The target is a DUF721 domain-containing protein from Balneolaceae.

Target sequence: MRFDTPKSLSSVLEEFIEKFPQKRKLKQGMILSAFAEVVGERMASEVEDLHFEGTKLAIKVKHPSWRAEIHANRFSIAKRLNSKVKGDVVSDIIVRS

Starting nanobody, numbered sequentially along the chain: EVQLQESGGGLVQAGGSLRLSCAASGSIGSLSLMGWYRQAPGKQREVVAVILNEEMIRYVDSVKGRFTISRDNAKNTVYLQMNSLKPEDTAVYYCNVYDLLSRSTAEWGKGTLVTVSS

Predicted starting complex, target first:
């Protein structure tokens, strides 16, 4: 693959990533790492645990008001996370106590 | 800001071997794709090999079976073992780092010249 004109290095590497056999696991890891950026530090500081159960992102939050807020915004949060990794990786968000 | 220092190039006869090293200074994460690239005179730069981890490695077809990419995350260093070198491998070799979250690359370094004589 050649680049500089008209393709950038980023563009060439994004094509390589889409062909990795484990790209779903990679993108799930990217979502976990990017979570705080997407939801903001205030909400992220209330999260006790964050992990995938299949295609669903499980979020453990002790404080009931933060659980309610995350649940109310779960589709928006999922959409923003998926946009960050350019994929349909998060199918749903499950909020747990 | 990530800065890159390539080394290990030189003059070698066809069939020979070289090992390239590239140290990245600054902060790089485990979600950074490291790679080797080369540019022959008058040609566009091309991908040679990329590595995220031991399970996520890709090579351009022309180097498969001859070149091996590896990385040492403790040293922020990527390596390219080049065996069975051919004159068509003659190029300036560069490394770079692609941050998967920010979708950004480092500025190119000076590279290291590999010359393979027939």
């Amino acid at each position: 693959m050649r680049f500089d004109t008209p393709k950038s290095l980023s563009s060439v590497l994004e094509e390589f990533i889409e062909k990795f056999p484990q790209k779903r696991k990679l993108k799930q890891g990217m979502i976990l790492s990017a979570f705080a950026e997407v939801v903001g530090e205030r909400m992220a500081s209330e999260v006790e645990d964050l992990h995938f159960e299949g295609t669903k992102l499980a979020i453990k939050v002790k404080h009931p008001s933060w659980r309610a807020e995350i649940h109310a915004n779960r589709f928006s949060i999922a959409k923003r996370l998926n946009s960050k990794v350019k994929g349909d990786v998060v199918s749903d968000i499950i909020v747990r106590s | 800001e990530v800065q890159l220092q390539e080394s290990g190039g030189g003059l070698v006869q066809a069939g020979g071997s070289l090992r390239l090293s590239c140290a990245a200074s600054g902060s790089i994460g485990s979600l950074s794709l490291m790679g080797w690239y080369r540019q022959a005179p008058g040609k566009q730069r091309e991908v040679v090999a990329v590595i995220l981890n031991e399970e996520m490695i890709r090579y351009v077809d022309s180097v498969k079976g001859r070149f091996t990419i590896s990385r040492d995350n403790a040293k922020n260093t990527v390596y390219l073992q080049m065996n069975s070198l051919k004159p068509e491998d003659t190029a300036v070799y560069y490394c770079n780092v692609y941050d998967l979250l920010s979708r950004s690359t480092a500025e190119w370094g000076k590279g290291t010249l590999v010359t393979v004589s027939s």

All the structures and effects described here are predictions from a model, and none has been checked by experiment.

The starting nanobody is our first reference, and the first variant changes its leucine 52 to serine. This CDR2 leucine rests against the target's Leu26. Predicted affinity falls sharply. The model cannot place the variant on the target with confidence, so there are no new contacts to examine. A small polar serine probably cannot replace the hydrophobic surface that leucine offers.

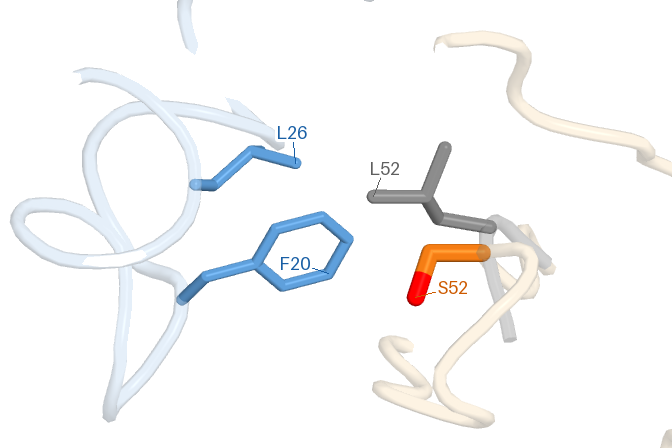
Leucine 52 to serine near target Phe20 and Leu26, with the old side chain gray, the new one orange and the target's residues blue. Here and below, any dashes link polar atoms that lie close in one sampled model; the discussion ignores those that don't recur across predictions.

Next come two mutations in CDR3, tyrosine 98 to asparagine and leucine 100 to glycine. The tyrosine lies along the target's helical residues Ser10, Leu13, Glu14 and Ile17 and hydrogen-bonds to Glu14, while the leucine meets target Ile17, Leu26 and Met30. There is a large fall in predicted affinity, and no reliable binding arrangement emerges. Both mutations strip away nonpolar surface, and either could be responsible.

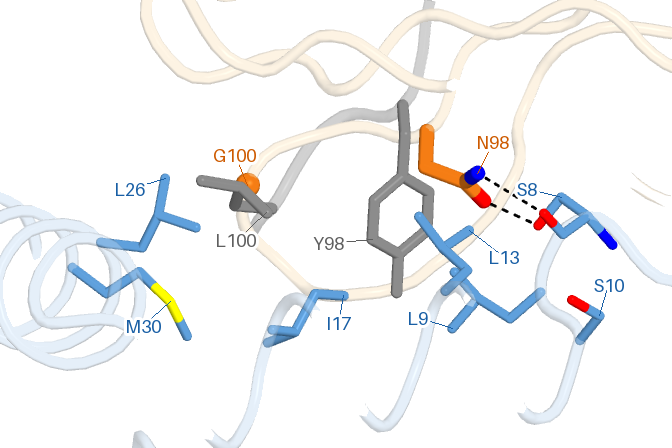
Tyrosine 98 to asparagine and leucine 100 to glycine, with target residues including Leu13, Ile17, Leu26 and Met30.

Now take leucine 31 to arginine, arginine 58 to glycine and leucine 100 to threonine together. Leu31 in CDR1 touches target Met30, Arg58 in CDR2 lies against target Phe16, Lys19 and Phe20, and Leu100 spans target Ile17, Leu26 and Met30. Predicted affinity falls. Arg31 adds contact with target Gly29 and a hydrogen bond to Ser33, but Gly58 only grazes the phenylalanines and Thr100 keeps just Met30. The lost packing plausibly outweighs the new bond.

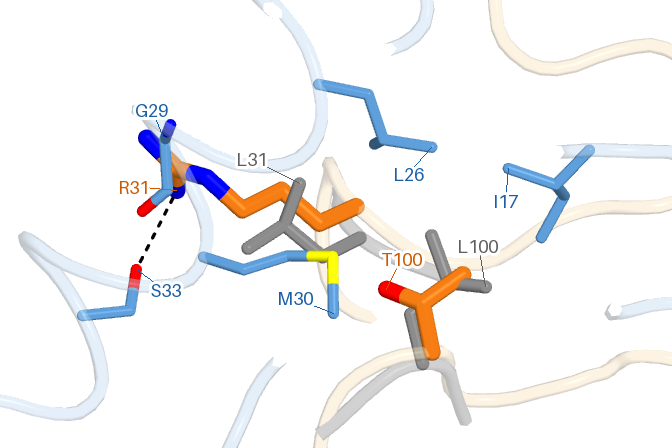
Leucine 31 to arginine and leucine 100 to threonine, with target Ile17, Leu26, Gly29, Met30 and Ser33.

Another variant pairs leucine 33 to serine with leucine 100 to isoleucine. Leu33, in CDR1, contacts target Leu13 and Phe20, and Leu100 covers the patch just described. Here too predicted affinity falls. Ser33 lets go of target Phe20, Ile100 lets go of Leu26, and the nanobody shifts, drawing its framework residues Tyr37 and Arg45 off target Phe3. Poorer hydrophobic fit is a likely cause, though we cannot assign it to one mutation.

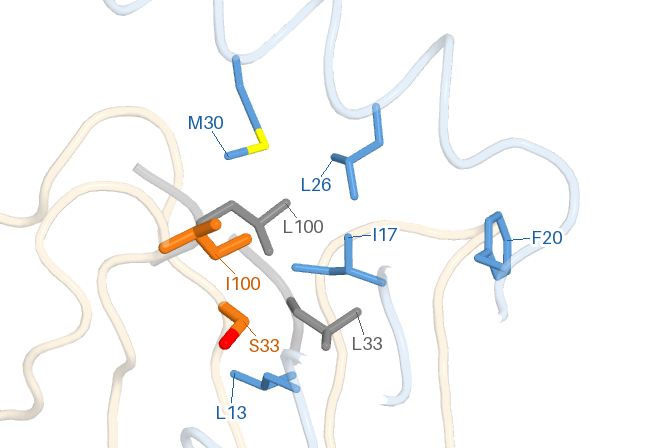
Leucine 33 to serine and leucine 100 to isoleucine, with target Leu13, Ile17, Phe20, Leu26 and Met30.

Consider arginine 58 to lysine with asparagine 96 to tryptophan. The arginine touches target Phe16, Phe20 and the similarly charged Lys19, and the asparagine, in CDR3, touches target Leu9. The result is a fall in predicted affinity. Lys58 stays on both phenylalanines and Trp96 reaches target Leu9 and Leu13, but the binder's Tyr37 and Thr105 lose Leu9, and its Leu100 loses Leu26. The bulky tryptophan may be displacing its neighbors, although it is not tested alone.

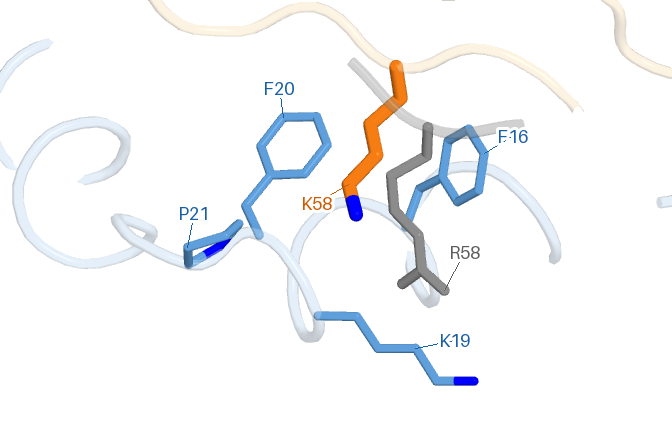
Arginine 58 to lysine, with target Phe16, Lys19, Phe20 and Pro21.

The following variant combines leucine 31 to valine and tyrosine 98 to aspartate. The leucine leans on target Met30, and the tyrosine packs along the helix that carries its hydrogen-bond partner, Glu14. Predicted affinity falls steeply, and the model finds no trustworthy complex. Aspartate would remove the ring and put a negative charge near that glutamate, a plausible source of repulsion. The shorter valine may also contribute.

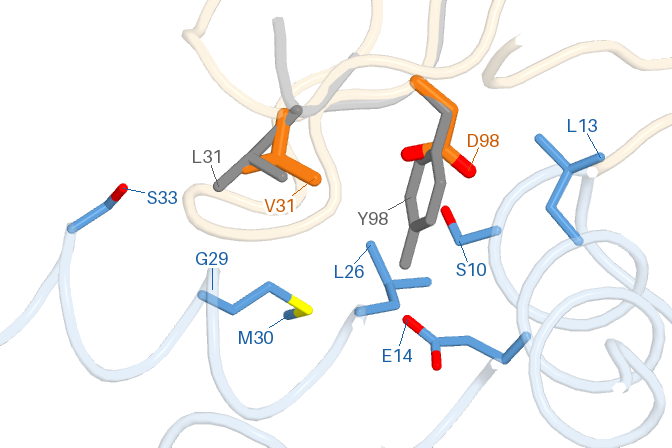
Leucine 31 to valine and tyrosine 98 to aspartate, laid onto the earlier design's pose, with target residues including Leu13, Glu14 and Met30.

Leucine 33 to isoleucine is then tried with arginine 58 to lysine. In the reference, Leu33 meets target Leu13 and Phe20, and Arg58 meets target Phe16, Lys19 and Phe20. Predicted affinity rises, and this variant becomes the reference. Ile33 now sits against target Leu13, Phe16 and Ile17, while Lys58 touches target Met1 and Phe16 and is clear of Lys19. Closer hydrophobic fit and reduced charge repulsion are both reasonable explanations. Lys58 also appeared in a variant whose predicted affinity fell, so it is no guarantee of a gain.

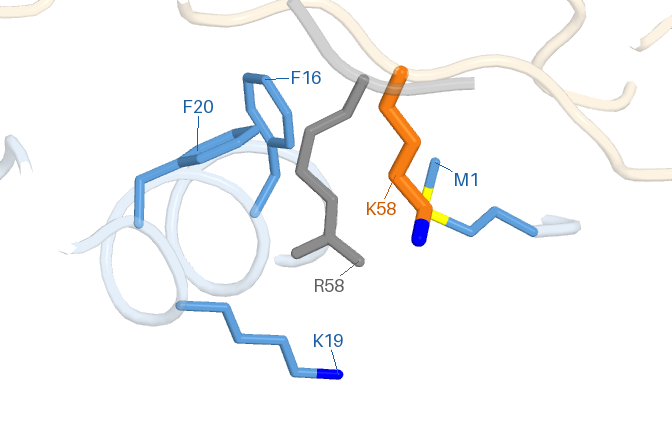
Arginine 58 to lysine, with target Met1, Phe16, Lys19 and Phe20.

With Ile33 and Lys58 carried forward, we change arginine 103 to histidine. This CDR3 arginine forms a salt bridge with target Glu14, hydrogen-bonds to the backbone of Lys84 and lies against the positively charged Lys86. Predicted affinity is essentially unchanged, so the reference stays. Histidine keeps all these partners, with a hydrogen bond in place of the salt bridge. Relief from repulsion by Lys86 may offset the weaker attraction to Glu14.

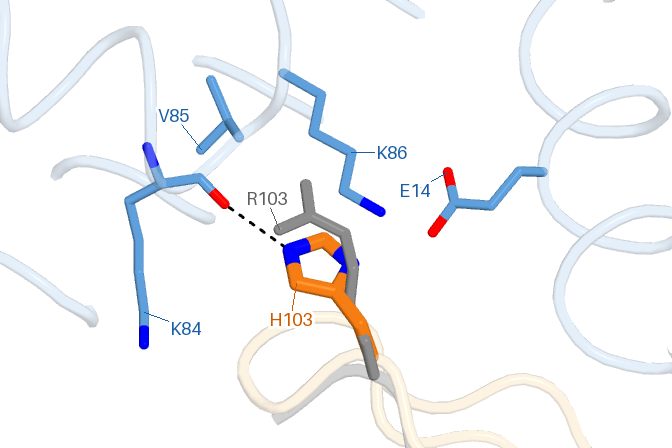
Arginine 103 to histidine, with target Glu14, Lys84, Val85 and Lys86.

Leucine 52 to methionine revisits the CDR2 residue that touches target Leu26. With this mutation, predicted affinity falls. Methionine still reaches Leu26, and the only contact lost is between the binder's Lys58 and target Met1, so the contacts explain little. Taken with the serine result, this suggests that leucine's branched shape matters as well as its hydrophobicity.

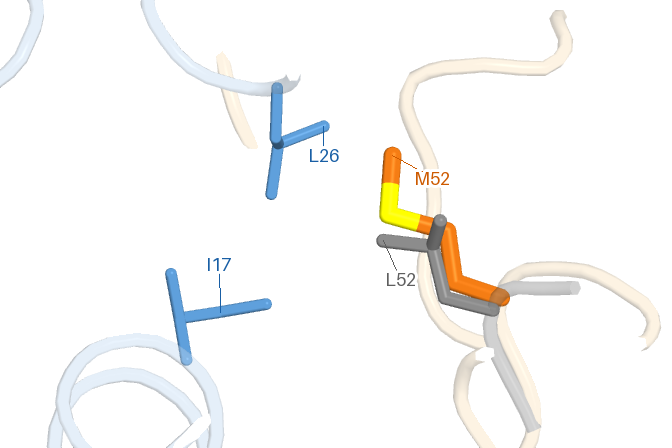
Leucine 52 to methionine, with target Ile17 and Leu26.

Tyrosine 98 to phenylalanine removes just a hydroxyl from the residue that lies on target Ser10, Leu13 and Glu14 and hydrogen-bonds to Glu14. Predicted affinity falls. The ring keeps its partners, but the hydrogen bond is gone, and the binder's Ile33 loses target Leu13 and Phe16. We can infer that the hydroxyl matters, perhaps partly by holding the neighboring interface in position.

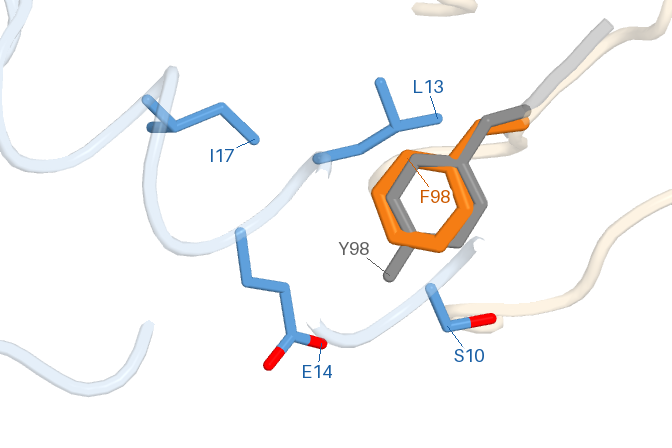
Tyrosine 98 to phenylalanine, with target Ser10, Leu13, Glu14 and Ile17.

At the CDR3 position that contacts target Leu26 and Met30 in this reference, the next mutation is leucine 100 to phenylalanine. The fall in predicted affinity is large, and the variant has no dependable placement on the target. A rigid aromatic ring may simply not fit here. The earlier variants with glycine, threonine or isoleucine at this position are consistent with a preference for leucine, though each carried other mutations.

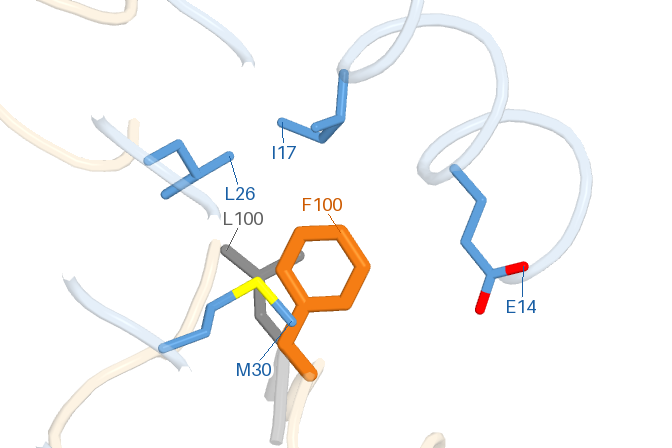
Leucine 100 to phenylalanine, with target Glu14, Ile17, Leu26 and Met30.

Lysine 58 to methionine comes together with tyrosine 98 to asparagine. The lysine touches target Met1 and Phe16, and the tyrosine touches target Ser10, Leu13 and Glu14, bonding to the last. Predicted affinity falls a long way, leaving the complex too uncertain to read. Asn98 has now accompanied a large fall with different partner mutations, which makes it the main suspect. The effect of Met58 itself remains unknown.

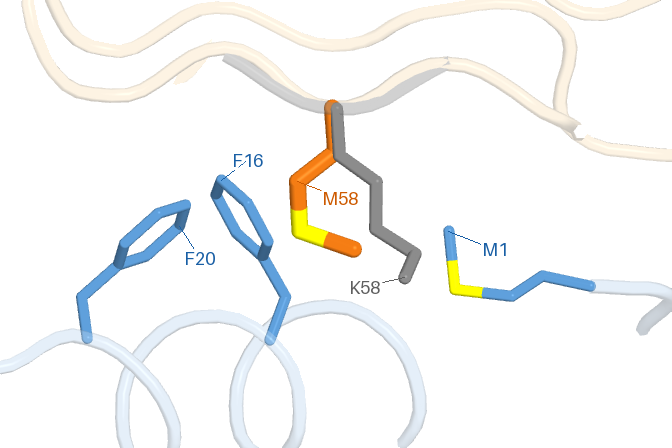
Lysine 58 to methionine, laid onto the earlier design's pose, with target Met1, Phe16 and Phe20.

Back in CDR1, we change leucine 31 to tyrosine, where the leucine touches only target Met30. Predicted affinity rises, giving us a new reference. The tyrosine spreads across target Leu26, Gly29, Met30 and Ser33 and hydrogen-bonds to the backbone of Gly29. Glycine has no side chain, so it leaves room on a helix for a flat ring and exposes the backbone. That fit probably explains the gain, which comes despite a lost salt bridge between binder Glu46 and target Arg2.

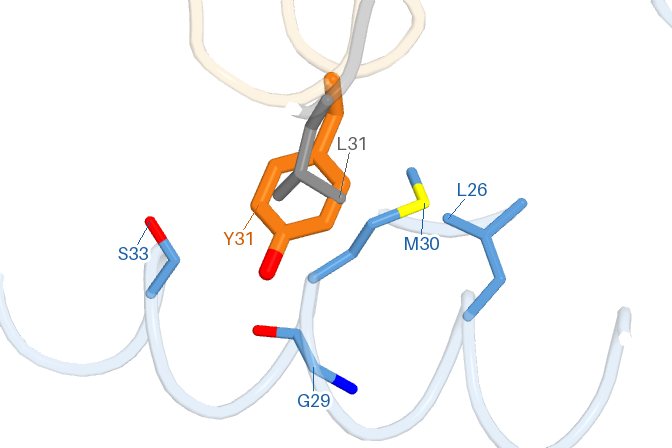
Leucine 31 to tyrosine, with target Leu26, Gly29, Met30 and Ser33.

Keeping Tyr31, the next variant changes threonine 105 to isoleucine. The threonine, in CDR3, rests on target Leu9. Predicted affinity holds about level, and the mutation is not kept. Isoleucine retains Leu9 and adds target Ser10, but this modest extra surface apparently makes little difference.

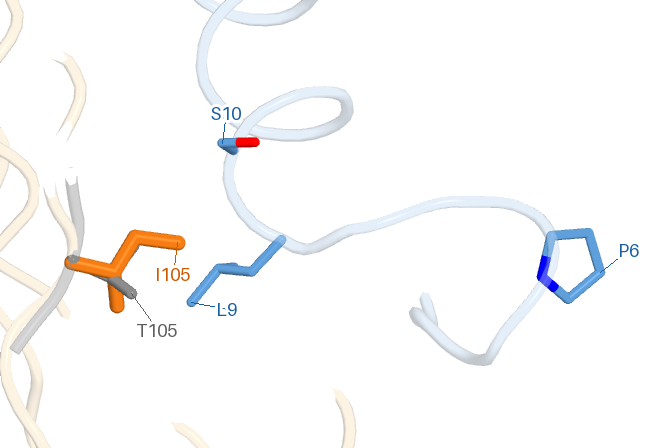
Threonine 105 to isoleucine, with target Pro6, Leu9 and Ser10.

Now consider valine 50 to alanine, glutamate 55 to isoleucine and leucine 101 to glutamine. In CDR2, Val50 contacts target Leu13 and Phe16, and Glu55 just brushes target Phe20 and Gln22. Leu101, in CDR3, contacts target Met30 and Lys84. Together the mutations bring a steep fall in predicted affinity. Ala50 hardly reaches its former partners, Ile55 remains peripheral, and Gln101 exchanges packing for hydrogen bonds to target Ser33 and the backbone of Met30. Such bonds also form with water, so they may be poor compensation for the hydrophobic contact lost at positions 50 and 101.

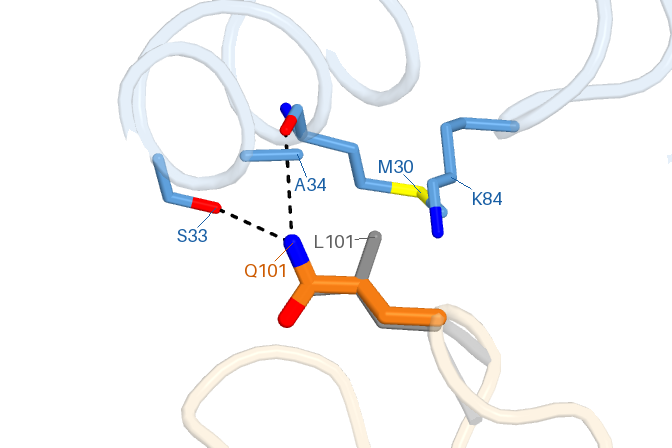
Leucine 101 to glutamine, with target Met30, Ser33, Ala34 and Lys84.

Tyrosine 98 to lysine puts a positive charge in place of the ring that covers target Ser10 and Leu13 and bonds to Glu14. Predicted affinity falls sharply, and the model settles on no convincing complex. Lysine could in principle pair with the glutamate, but it lacks the flat packing surface. All the substitutions here fit the view that the site needs both ring and hydroxyl.

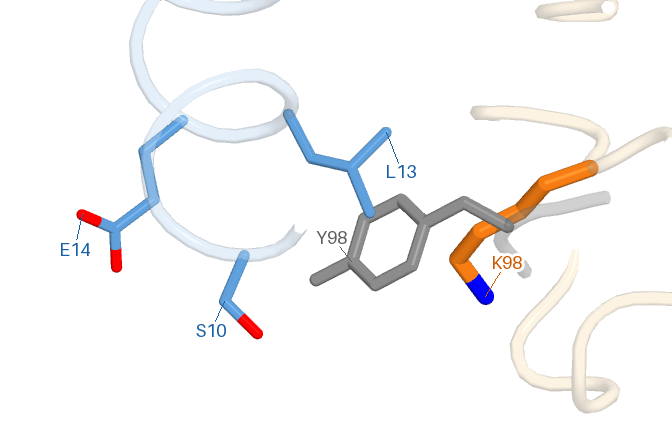
Tyrosine 98 to lysine, with target Ser10, Leu13 and Glu14.

The next variant combines methionine 56 to isoleucine, arginine 103 to histidine and threonine 105 to phenylalanine. Met56, in CDR2, touches target Ile17, Phe20, Gln22 and Leu26. Arg103 engages target Glu14, Lys84 and Lys86, and Thr105 touches target Leu9. Predicted affinity rises, and all three mutations pass into the reference. Ile56 settles on target Phe16 and Phe20, His103 keeps the arginine's partners, and Phe105 covers target Leu9, Ser10 and Leu13. The binder's framework also gains contact with Leu9 and Val12. Since histidine alone made little difference earlier, the new packing at 56 or 105 is the likelier cause.

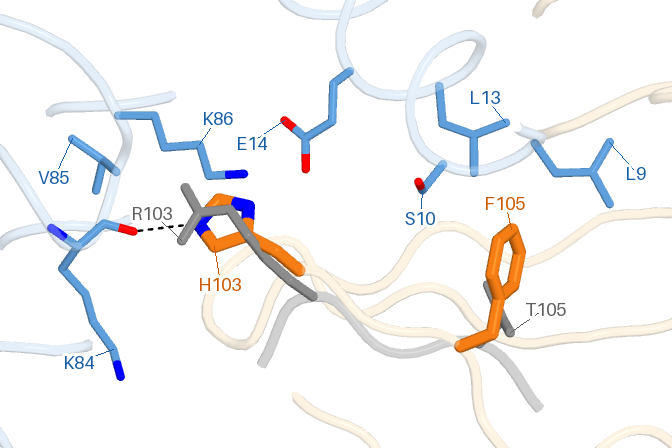
Arginine 103 to histidine and threonine 105 to phenylalanine, with target residues including Leu9, Leu13, Glu14, Lys84 and Lys86.

Isoleucine 57 to phenylalanine alters a CDR2 residue that only skims target Phe16. Predicted affinity barely moves, and the reference stands. The phenylalanine makes the same glancing contact, suggesting that extra bulk here finds nothing to pack against.

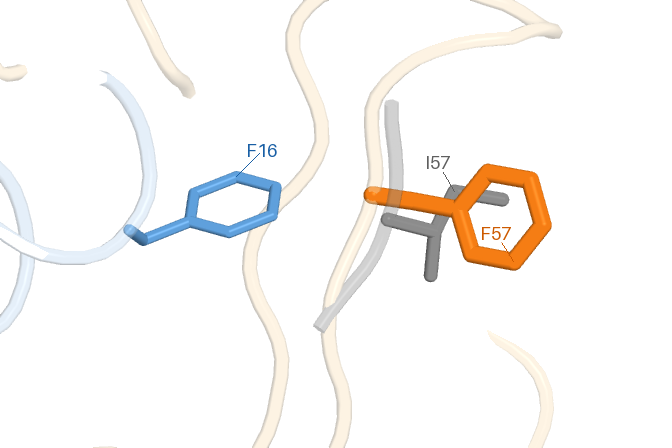
Isoleucine 57 to phenylalanine, with target Phe16.

We then pair tyrosine 31 to phenylalanine with phenylalanine 105 to threonine. Tyr31 covers target Leu26, Gly29, Met30 and Ser33 and bonds to the Gly29 backbone, while Phe105 covers target Leu9, Ser10 and Leu13. Predicted affinity falls. Phe31 preserves the packing but loses the hydrogen bond, Thr105 retains only Leu9, and the recently gained framework contacts disappear. Either mutation, or both, could account for the fall.

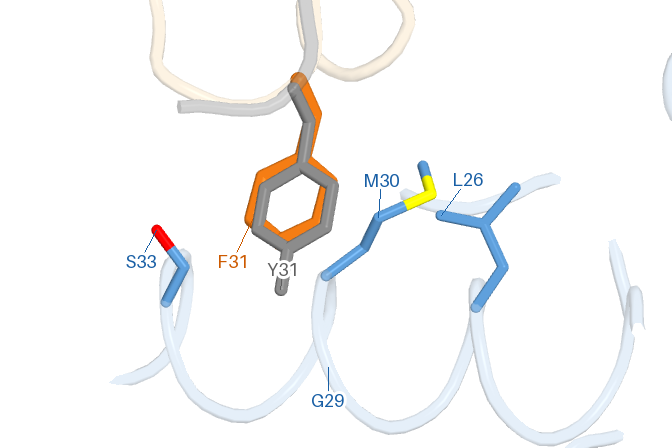
Tyrosine 31 to phenylalanine, with target Leu26, Gly29, Met30 and Ser33.

The best design overall is therefore the last reference, which differs from the start by Tyr31, Ile33, Ile56, Lys58, His103 and Phe105. Its predicted affinity is far higher than the starting nanobody's, and its interface is modelled with confidence.

Final sequence: EVQLQESGGGLVQAGGSLRLSCAASGSIGSYSIMGWYRQAPGKQREVVAVILNEEIIKYVDSVKGRFTISRDNAKNTVYLQMNSLKPEDTAVYYCNVYDLLSHSFAEWGKGTLVTVSS

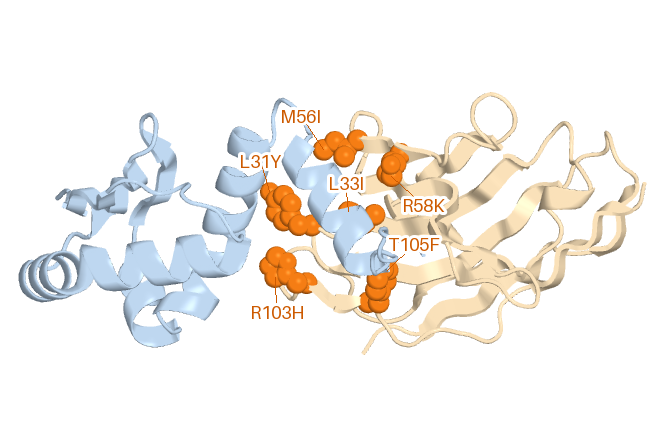
The final complex, with the target pale blue, the binder pale orange and the side chains that differ from the start as orange spheres.

For this target, the predictions favor a binder that covers the hydrophobic helical surface formed by Leu9, Leu13, Phe16, Ile17, Leu26 and Met30. The clearest preferences are for tyrosine at binder position 98, bonded to target Glu14, tyrosine at 31, bonded to the backbone of target Gly29, and leucine at 52 and 100. Evidence from combined mutations also supports branched hydrophobic residues at 33, 50, 56 and 101, an aromatic ring at 105 and lysine at 58. Position 103 accepts arginine or histidine between target Glu14 and Lys84, and 57 tolerates either hydrophobic residue tried.

The predictions argue against replacing Tyr98, even with phenylalanine, and against swapping packed hydrophobic side chains for small or polar ones, even when new hydrogen bonds appear. They also discourage added bulk at 100 and possibly at 96. Larger side chains are favored where the target offers them more surface, as around Gly29 and probably along Leu9 and Leu13.